The target is a DUF2958 domain-containing protein from Flavobacteriaceae.

Target sequence: MKLINDELTKRFKEVGRQNKNPLVIAKFFDPAGSATWYATEYDGETNICFGYVTGLAFDEWGSFSITELEAIKRPFGLTIERDIHFKEIPFNTLMNTNF

Starting nanobody, numbered sequentially along the chain: QVQLVESGGGLVQAGGSLRLSCAASGRTIDINVVGWFRQAPGKEREIVGAIYLLFDRPYYADSVRGRVTISRDYAQNTVYLQMNSLKPEDTAVYYCAASTKVPAGSIRDPSRYDYWGQGTQVTVSS

The predicted pose of the binder on its target:
């Protein structure tokens, strides 16, 4: 599955660089596991995102390659997917850190 | 392929400040992350902080949060570690390290980093 389309590329450009409590623009997930990638920034030239990753060894901020995510093959022909129902949300609201 | 040289270490009194520099040379275009690590005698090398160069995003370890700032100078290929309110427990050899991999594991893990400087001593007296 293509994880970033032209619409998302435009949206990442519109939002640009982010600081405190960044807007999470896209969510990718492993349908065969617990890993989730919450993207807040994207560089179209390198195809690399910055965001928050959960469900692996550590939950942490970092960069991740869309090219590498698209290449991952999971059991039964599954691949990493974009959550097409995901709506943009500030990070702290998403993680309930305001409670 | 990439060479890293730290400078700016030395002796400082508790409560003082130091700015460490990490100058990079060689094939620096492939660097994704620059990290600062420290190692006190008898302890394992631990992260102090790092910066994701593409996104200009710093990370700071909890033990130093609020007391350090990482910045960079693109023209000089240099990353700085500004340390304030220094404590005796900050005494260590400080290393800069560079990673060319994405994703290459946790930013906290020294094995993620492909290139290392020789280190600079920071000593904080009481």
């Amino acid at each position: 599955m293509k994880l970033i389309n032209d619409e998302l590329t435009k949206r990442f450009k519109e939002v640009g660089r982010q600081n405190k409590n960044p807007l999470v623009i896209a969510k990718f997930f492993d349908p065969a596991g617990s890993a989730t990638w919450y993207a807040t920034e994207y560089d179209g030239e390198t195809n690399i995102c910055f965001g928050y990753v959960t469900g692996l060894a550590f939950d942490e901020w970092g960069s991740f390659s869309i090219t590498e995510l698209e290449a991952i093959k999971r059991p039964f022909g599954l691949t990493i997917e974009r959550d097409i129902h995901f709506k943009e949300i500030p990070f702290n609201t998403l993680m309930n850190t305001n409670f | 392929q990439v060479q890293l040289v730290e400078s700016g270490g030395g002796l400082v009194q508790a409560g003082g400040s130091l700015r460490l520099s990490c100058a990079a040379s060689g094939r620096t275009i492939d660097i994704n992350v620059v990290g600062w690590f420290r190692q006190a005698p008898g302890k394992e090398r631990e992260i102090v902080g790092a910066i994701y160069l593409l996104f200009d995003r710093p990370y700071y370890a909890d033990s130093v949060r609020g007391r350090v700032t990482i910045s960079r100078d693109y023209a000089q290929n240099t990353v700085y570690l500004q340390m304030n309110s220094l404590k005796p427990e900050d005494t260590a050899v400080y290393y800069c390290a560079a990673s060319t991999k994405v994703p290459a594991g946790s930013i906290r893990d020294p094995s993620r980093y492909d290139y290392w400087g020789q280190g600079t001593q920071v000593t904080v007296s009481s």

All structures here were computed, and every binding outcome is a prediction from a modeled interface rather than a measurement.

Under N32D, the binder's predicted affinity rose. Asparagine and aspartate both hydrogen-bonded from CDR1 to the target's S63. A charged carboxylate may accept that bond more strongly, though the contacts looked alike. N32D was carried forward.

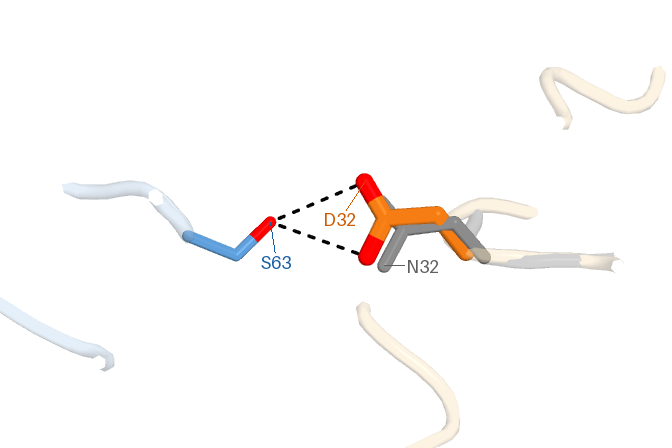
N32D beside the target's S63, with the old side chain in gray, the new one in orange and target residues in blue. Each close-up shows one of several predicted models, with close polar atoms joined by dashes; the text goes by what most predictions agree on, which may be fewer bonds.

For Y52F+P103L, expected binding was on par with the best design so far. In CDR2, phenylalanine lost tyrosine's hydrogen bond to the backbone of target W61 but still packed against F50, G62 and S63. In CDR3, L103 reached the target's F64, E68 and L69, where proline had made only glancing contacts. The extra packing may have offset the lost bond. The pair was set aside.

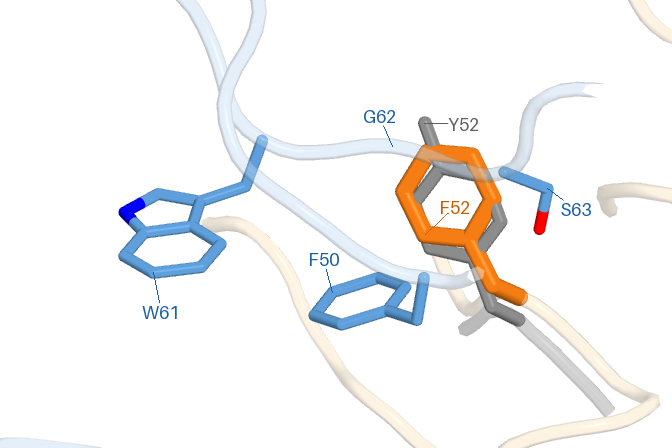
Y52F with target residues F50, W61, G62 and S63.

Given D56Y, the mutant was expected to fall far short of the best design so far. This CDR2 aspartate had formed a salt bridge with the target's R17. Tyrosine removed the charge and added bulk, either of which could explain why no reliable binding pose emerged.

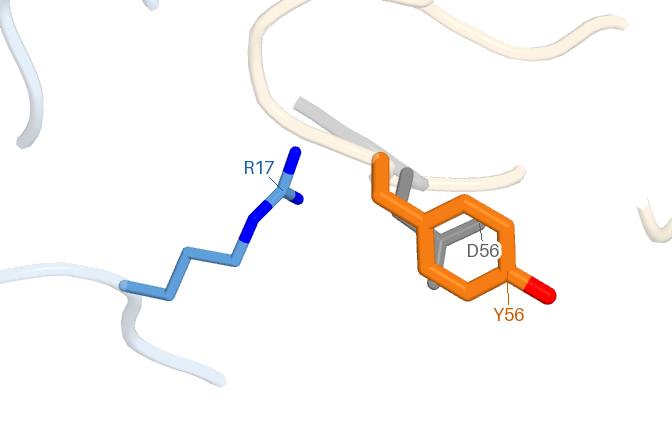
D56Y near the target's R17.

With R112Y, the complex was predicted to form less readily. Neither side chain touched the target consistently, so the effect was probably indirect. Elsewhere in CDR3, K101 gained a salt bridge to target E68, but V102 lost its packing on the target's S63 and F64, and S106 left the target's F58.

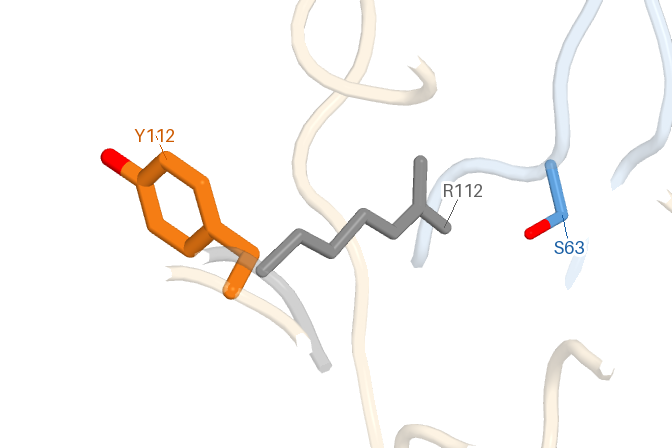
R112Y, shown with the target's S63.

Under S106R+R112K, modeled affinity dropped. S106 had rested against the target's F58 and hydrogen-bonded to E60, whereas arginine made only a backbone hydrogen bond to E60. Position 112 still had no steady contact, and the binder's D56 lost its salt bridge. A small residue may fit better at 106, but neither mutation was tested alone.

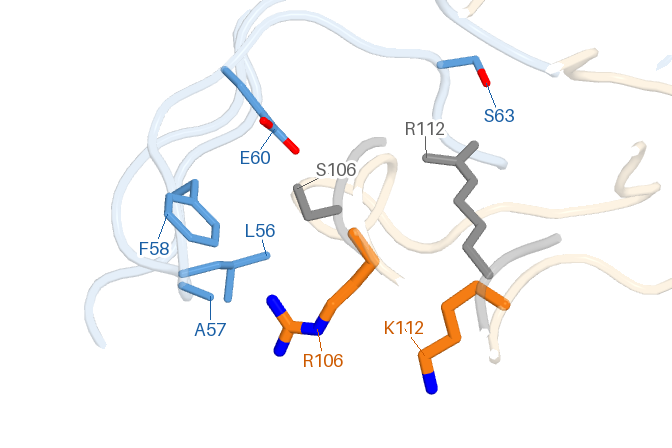
S106R+R112K with target residues L56, A57, F58, E60 and S63.

For F55N, expected binding was far weaker than that of the best design so far. This CDR2 phenylalanine had packed against the target's E41, I48, C49, F50 and S63. With a small, polar asparagine, the pose shifted, position 55 only grazed the target, and the binder's D32 and D56 lost their polar contacts. The ring apparently anchored the interface.

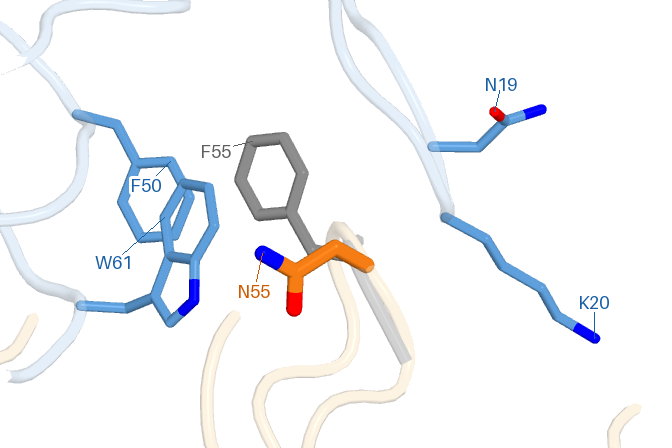
F55N with target residues N19, K20, F50 and W61, the old binder overlaid on the new pose.

Given V102L, the mutant was predicted to trail the best design so far. Valine had nestled against the target's I48, S63 and F64, yet leucine found no lasting contact, and the binder's S106 again left target F58. The longer side chain may not have fitted.

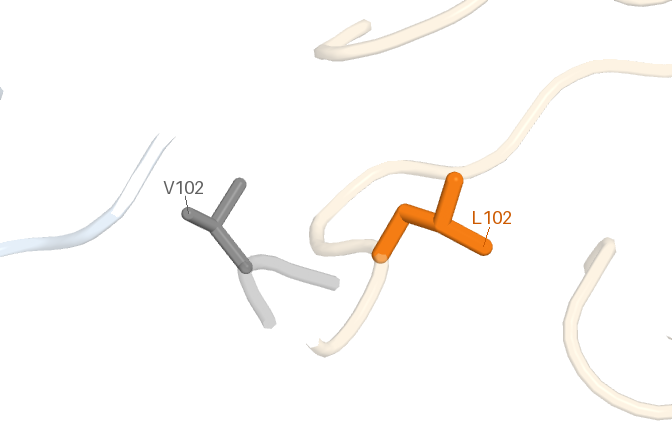
V102L, with the old binder overlaid on the new pose and no target residue close enough to draw.

With G105N+I107L, the complex was expected to form less readily. Both CDR3 positions only brushed the target's E60, before and after, so the contacts did not explain the decline.

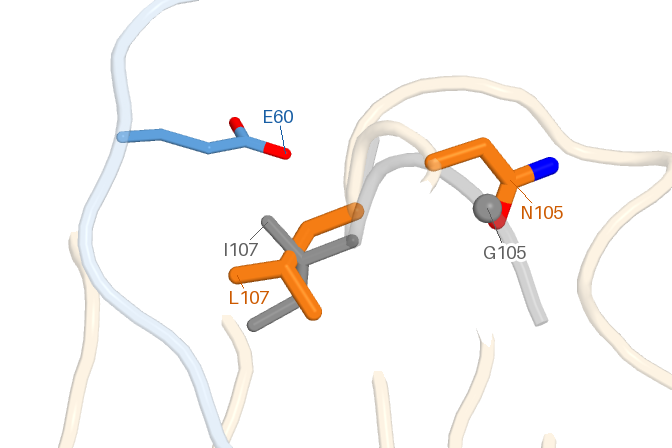
G105N+I107L near the target's E60.

Under Y52R+S106D, predicted affinity fell sharply, and no dependable pose was found. Arginine replaced the ring lying against the target's F50, G62 and S63, while aspartate put a negative charge where serine had bonded to the target's acidic E60. Either change could have been responsible.

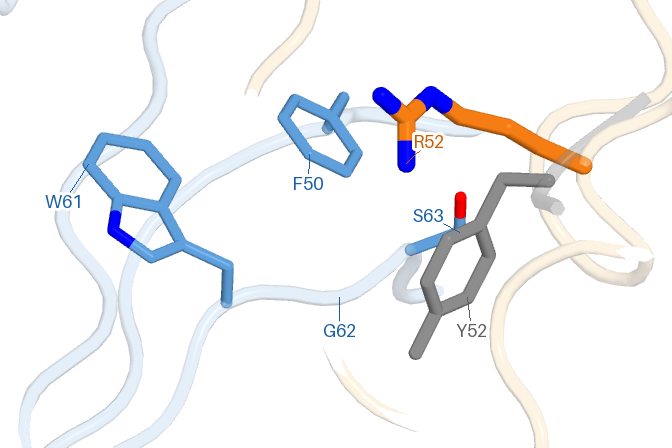
Y52R with target residues F50, W61, G62 and S63.

For Y52F+S99R+P103L+A104L, modeled binding was stronger than that of the best design so far. F52 kept the ring's packing without the hydrogen bond. In CDR3, R99 and L103 lightly touched the target's S63 and E68, respectively. Where alanine had made no steady contact, L104 met the target's hydrophobic L69 and I72. Since Y52F+P103L had been neutral, the gain probably involved S99R, A104L or both. All four were carried forward.

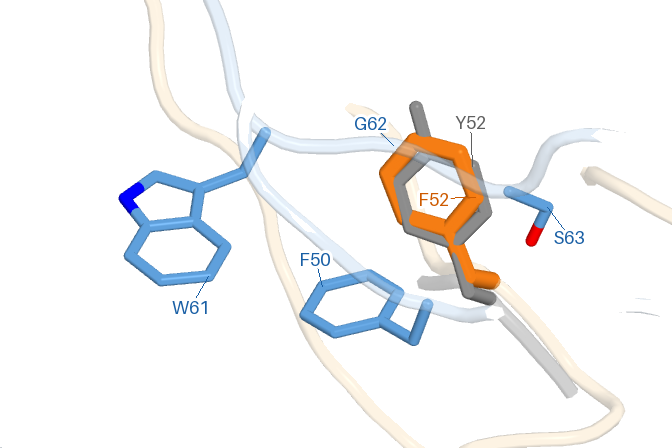
Y52F against the target's F50, W61, G62 and S63.

Given F55L+R57Y+S106D+I107R, the mutant was expected to fall well below the best design so far, and it had no credible pose. In CDR2, it gave up both the F55 ring and R57, which had formed a salt bridge with the target's E41, hydrogen-bonded to the Q18 backbone and packed against F50. It also placed new charges at 106 and 107, near target E60. No single mutation could be blamed.

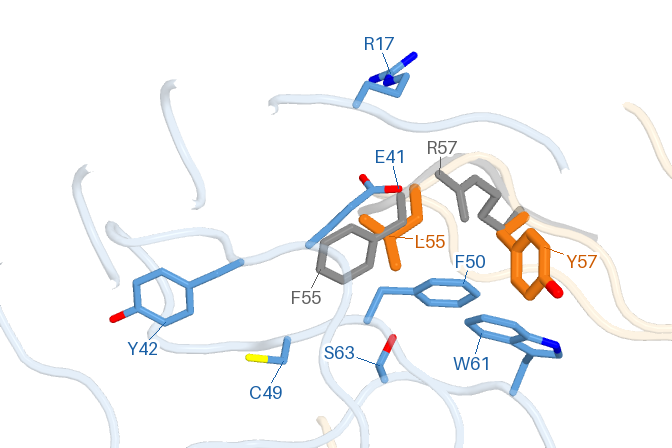
F55L+R57Y overlaid on the earlier pose, with target residues R17, E41, Y42, C49, F50, W61 and S63.

With V102P+R112N, the complex was predicted to form about as readily. Proline, compact like valine, kept the contacts with the target's I48, F64 and S65 and added S63. N112 made no steady contact, and the binder's L104 slipped off target L69. The pair was not kept.

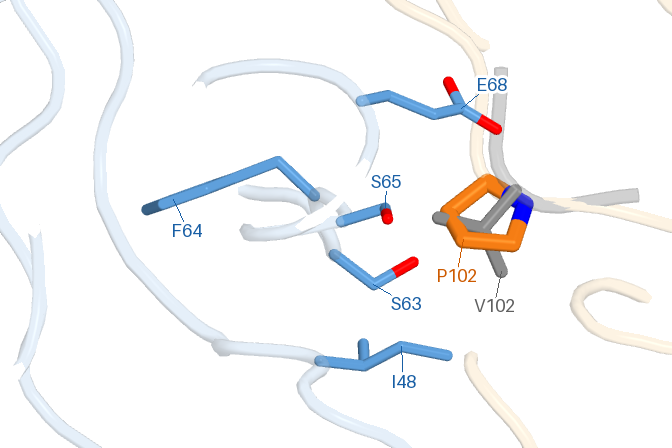
V102P with target residues I48, S63, F64, S65 and E68.

Under D56N+V102P, computed affinity hardly moved, and the best design so far stayed in place. P102 packed as in the previous mutant. By now D56 only skimmed the target's R17, and asparagine did the same. The charge seemed dispensable here, hinting that tyrosine's bulk had been the earlier problem.

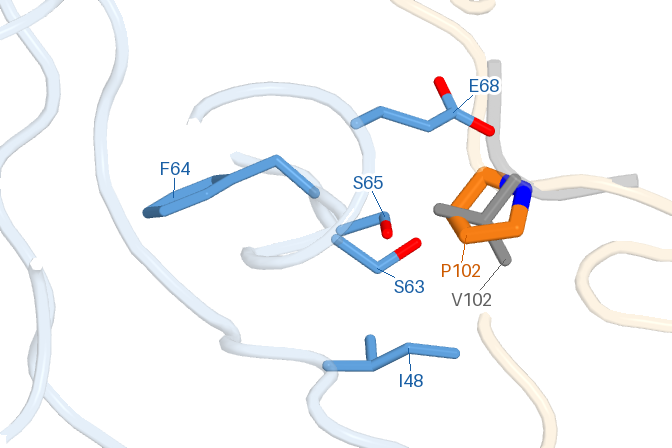
V102P beside the target's I48, S63, F64, S65 and E68.

For F52R+F55V+R57K+S106T, expected binding was much weaker than that of the best design so far, with no trustworthy pose. Both CDR2 rings that had packed on the target's F50 and S63 were gone, which plausibly outweighed the milder swaps at the residues bonding to target E41 and E60, though the effects could not be separated.

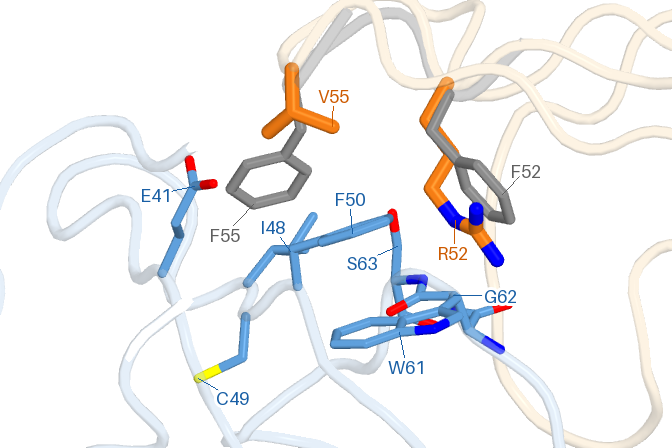
F52R+F55V overlaid on the earlier pose, with target residues E41, I48, C49, F50, W61, G62 and S63.

Given V102P+R108I, the mutant was predicted to surpass the best design so far. In CDR3, I108 gave up arginine's salt bridge to the target's E60 but kept the packing on F58, a natural partner for a hydrophobic side chain. P102 now only grazed target E68, while L103 took over the target's I48 and F64, and L104 left L69 and I72. The two earlier V102P mutants had been neutral, suggesting that R108I mattered, perhaps only alongside proline. Both were carried forward.

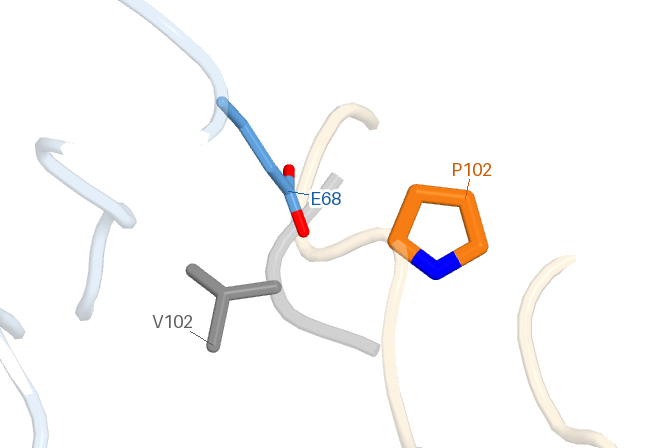
V102P near the target's E68, the old binder overlaid on the new pose.

With R99K, the complex was expected to form less readily. Arginine had just reached the target's S63, and lysine made no steady contact. Charge alone seemed insufficient, although so faint a contact explained little. R99 stayed.

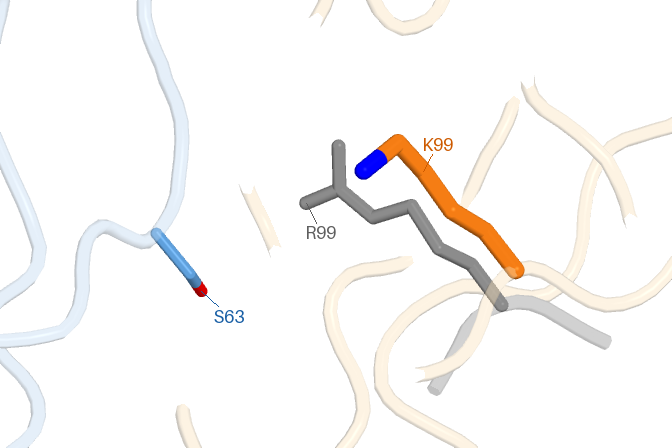
R99K near the target's S63.

The best design overall carried N32D+Y52F+S99R+V102P+P103L+A104L+R108I. It had a confidently modeled interface and was predicted to bind far better than the starting nanobody.

Final sequence: QVQLVESGGGLVQAGGSLRLSCAASGRTIDIDVVGWFRQAPGKEREIVGAIFLLFDRPYYADSVRGRVTISRDYAQNTVYLQMNSLKPEDTAVYYCAARTKPLLGSIIDPSRYDYWGQGTQVTVSS

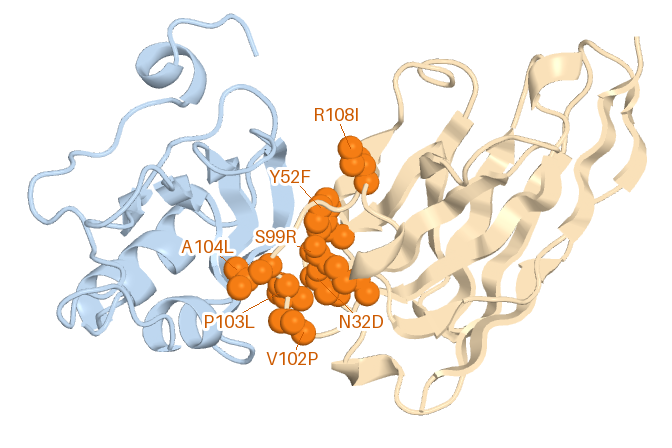
The final complex, with the target in pale blue, the binder in pale orange and side chains that differ from the start as orange spheres.

The predictions favor a binder that covers the target's I48, F50 and S63 with CDR2 aromatic rings: phenylalanine at 55, and phenylalanine or tyrosine at 52. Aspartate is preferred at 32, facing target S63. L54 against target I48 and R57 against target E41 look worth keeping, though neither was tested alone. In CDR3, the favored combination is arginine at 99, a compact residue at 102, leucine at 103 on the target's I48 and F64, serine at 106 bonding to target E60, and isoleucine at 108 on target F58.

The modeling argues against tyrosine at 56 or 112, leucine at 102, lysine at 99 and G105N+I107L. Every mutant with a charge at 106 also had weaker predicted binding, although each carried other mutations. Above all, it favors keeping both CDR2 rings, since every mutant that lost one was predicted to bind far worse.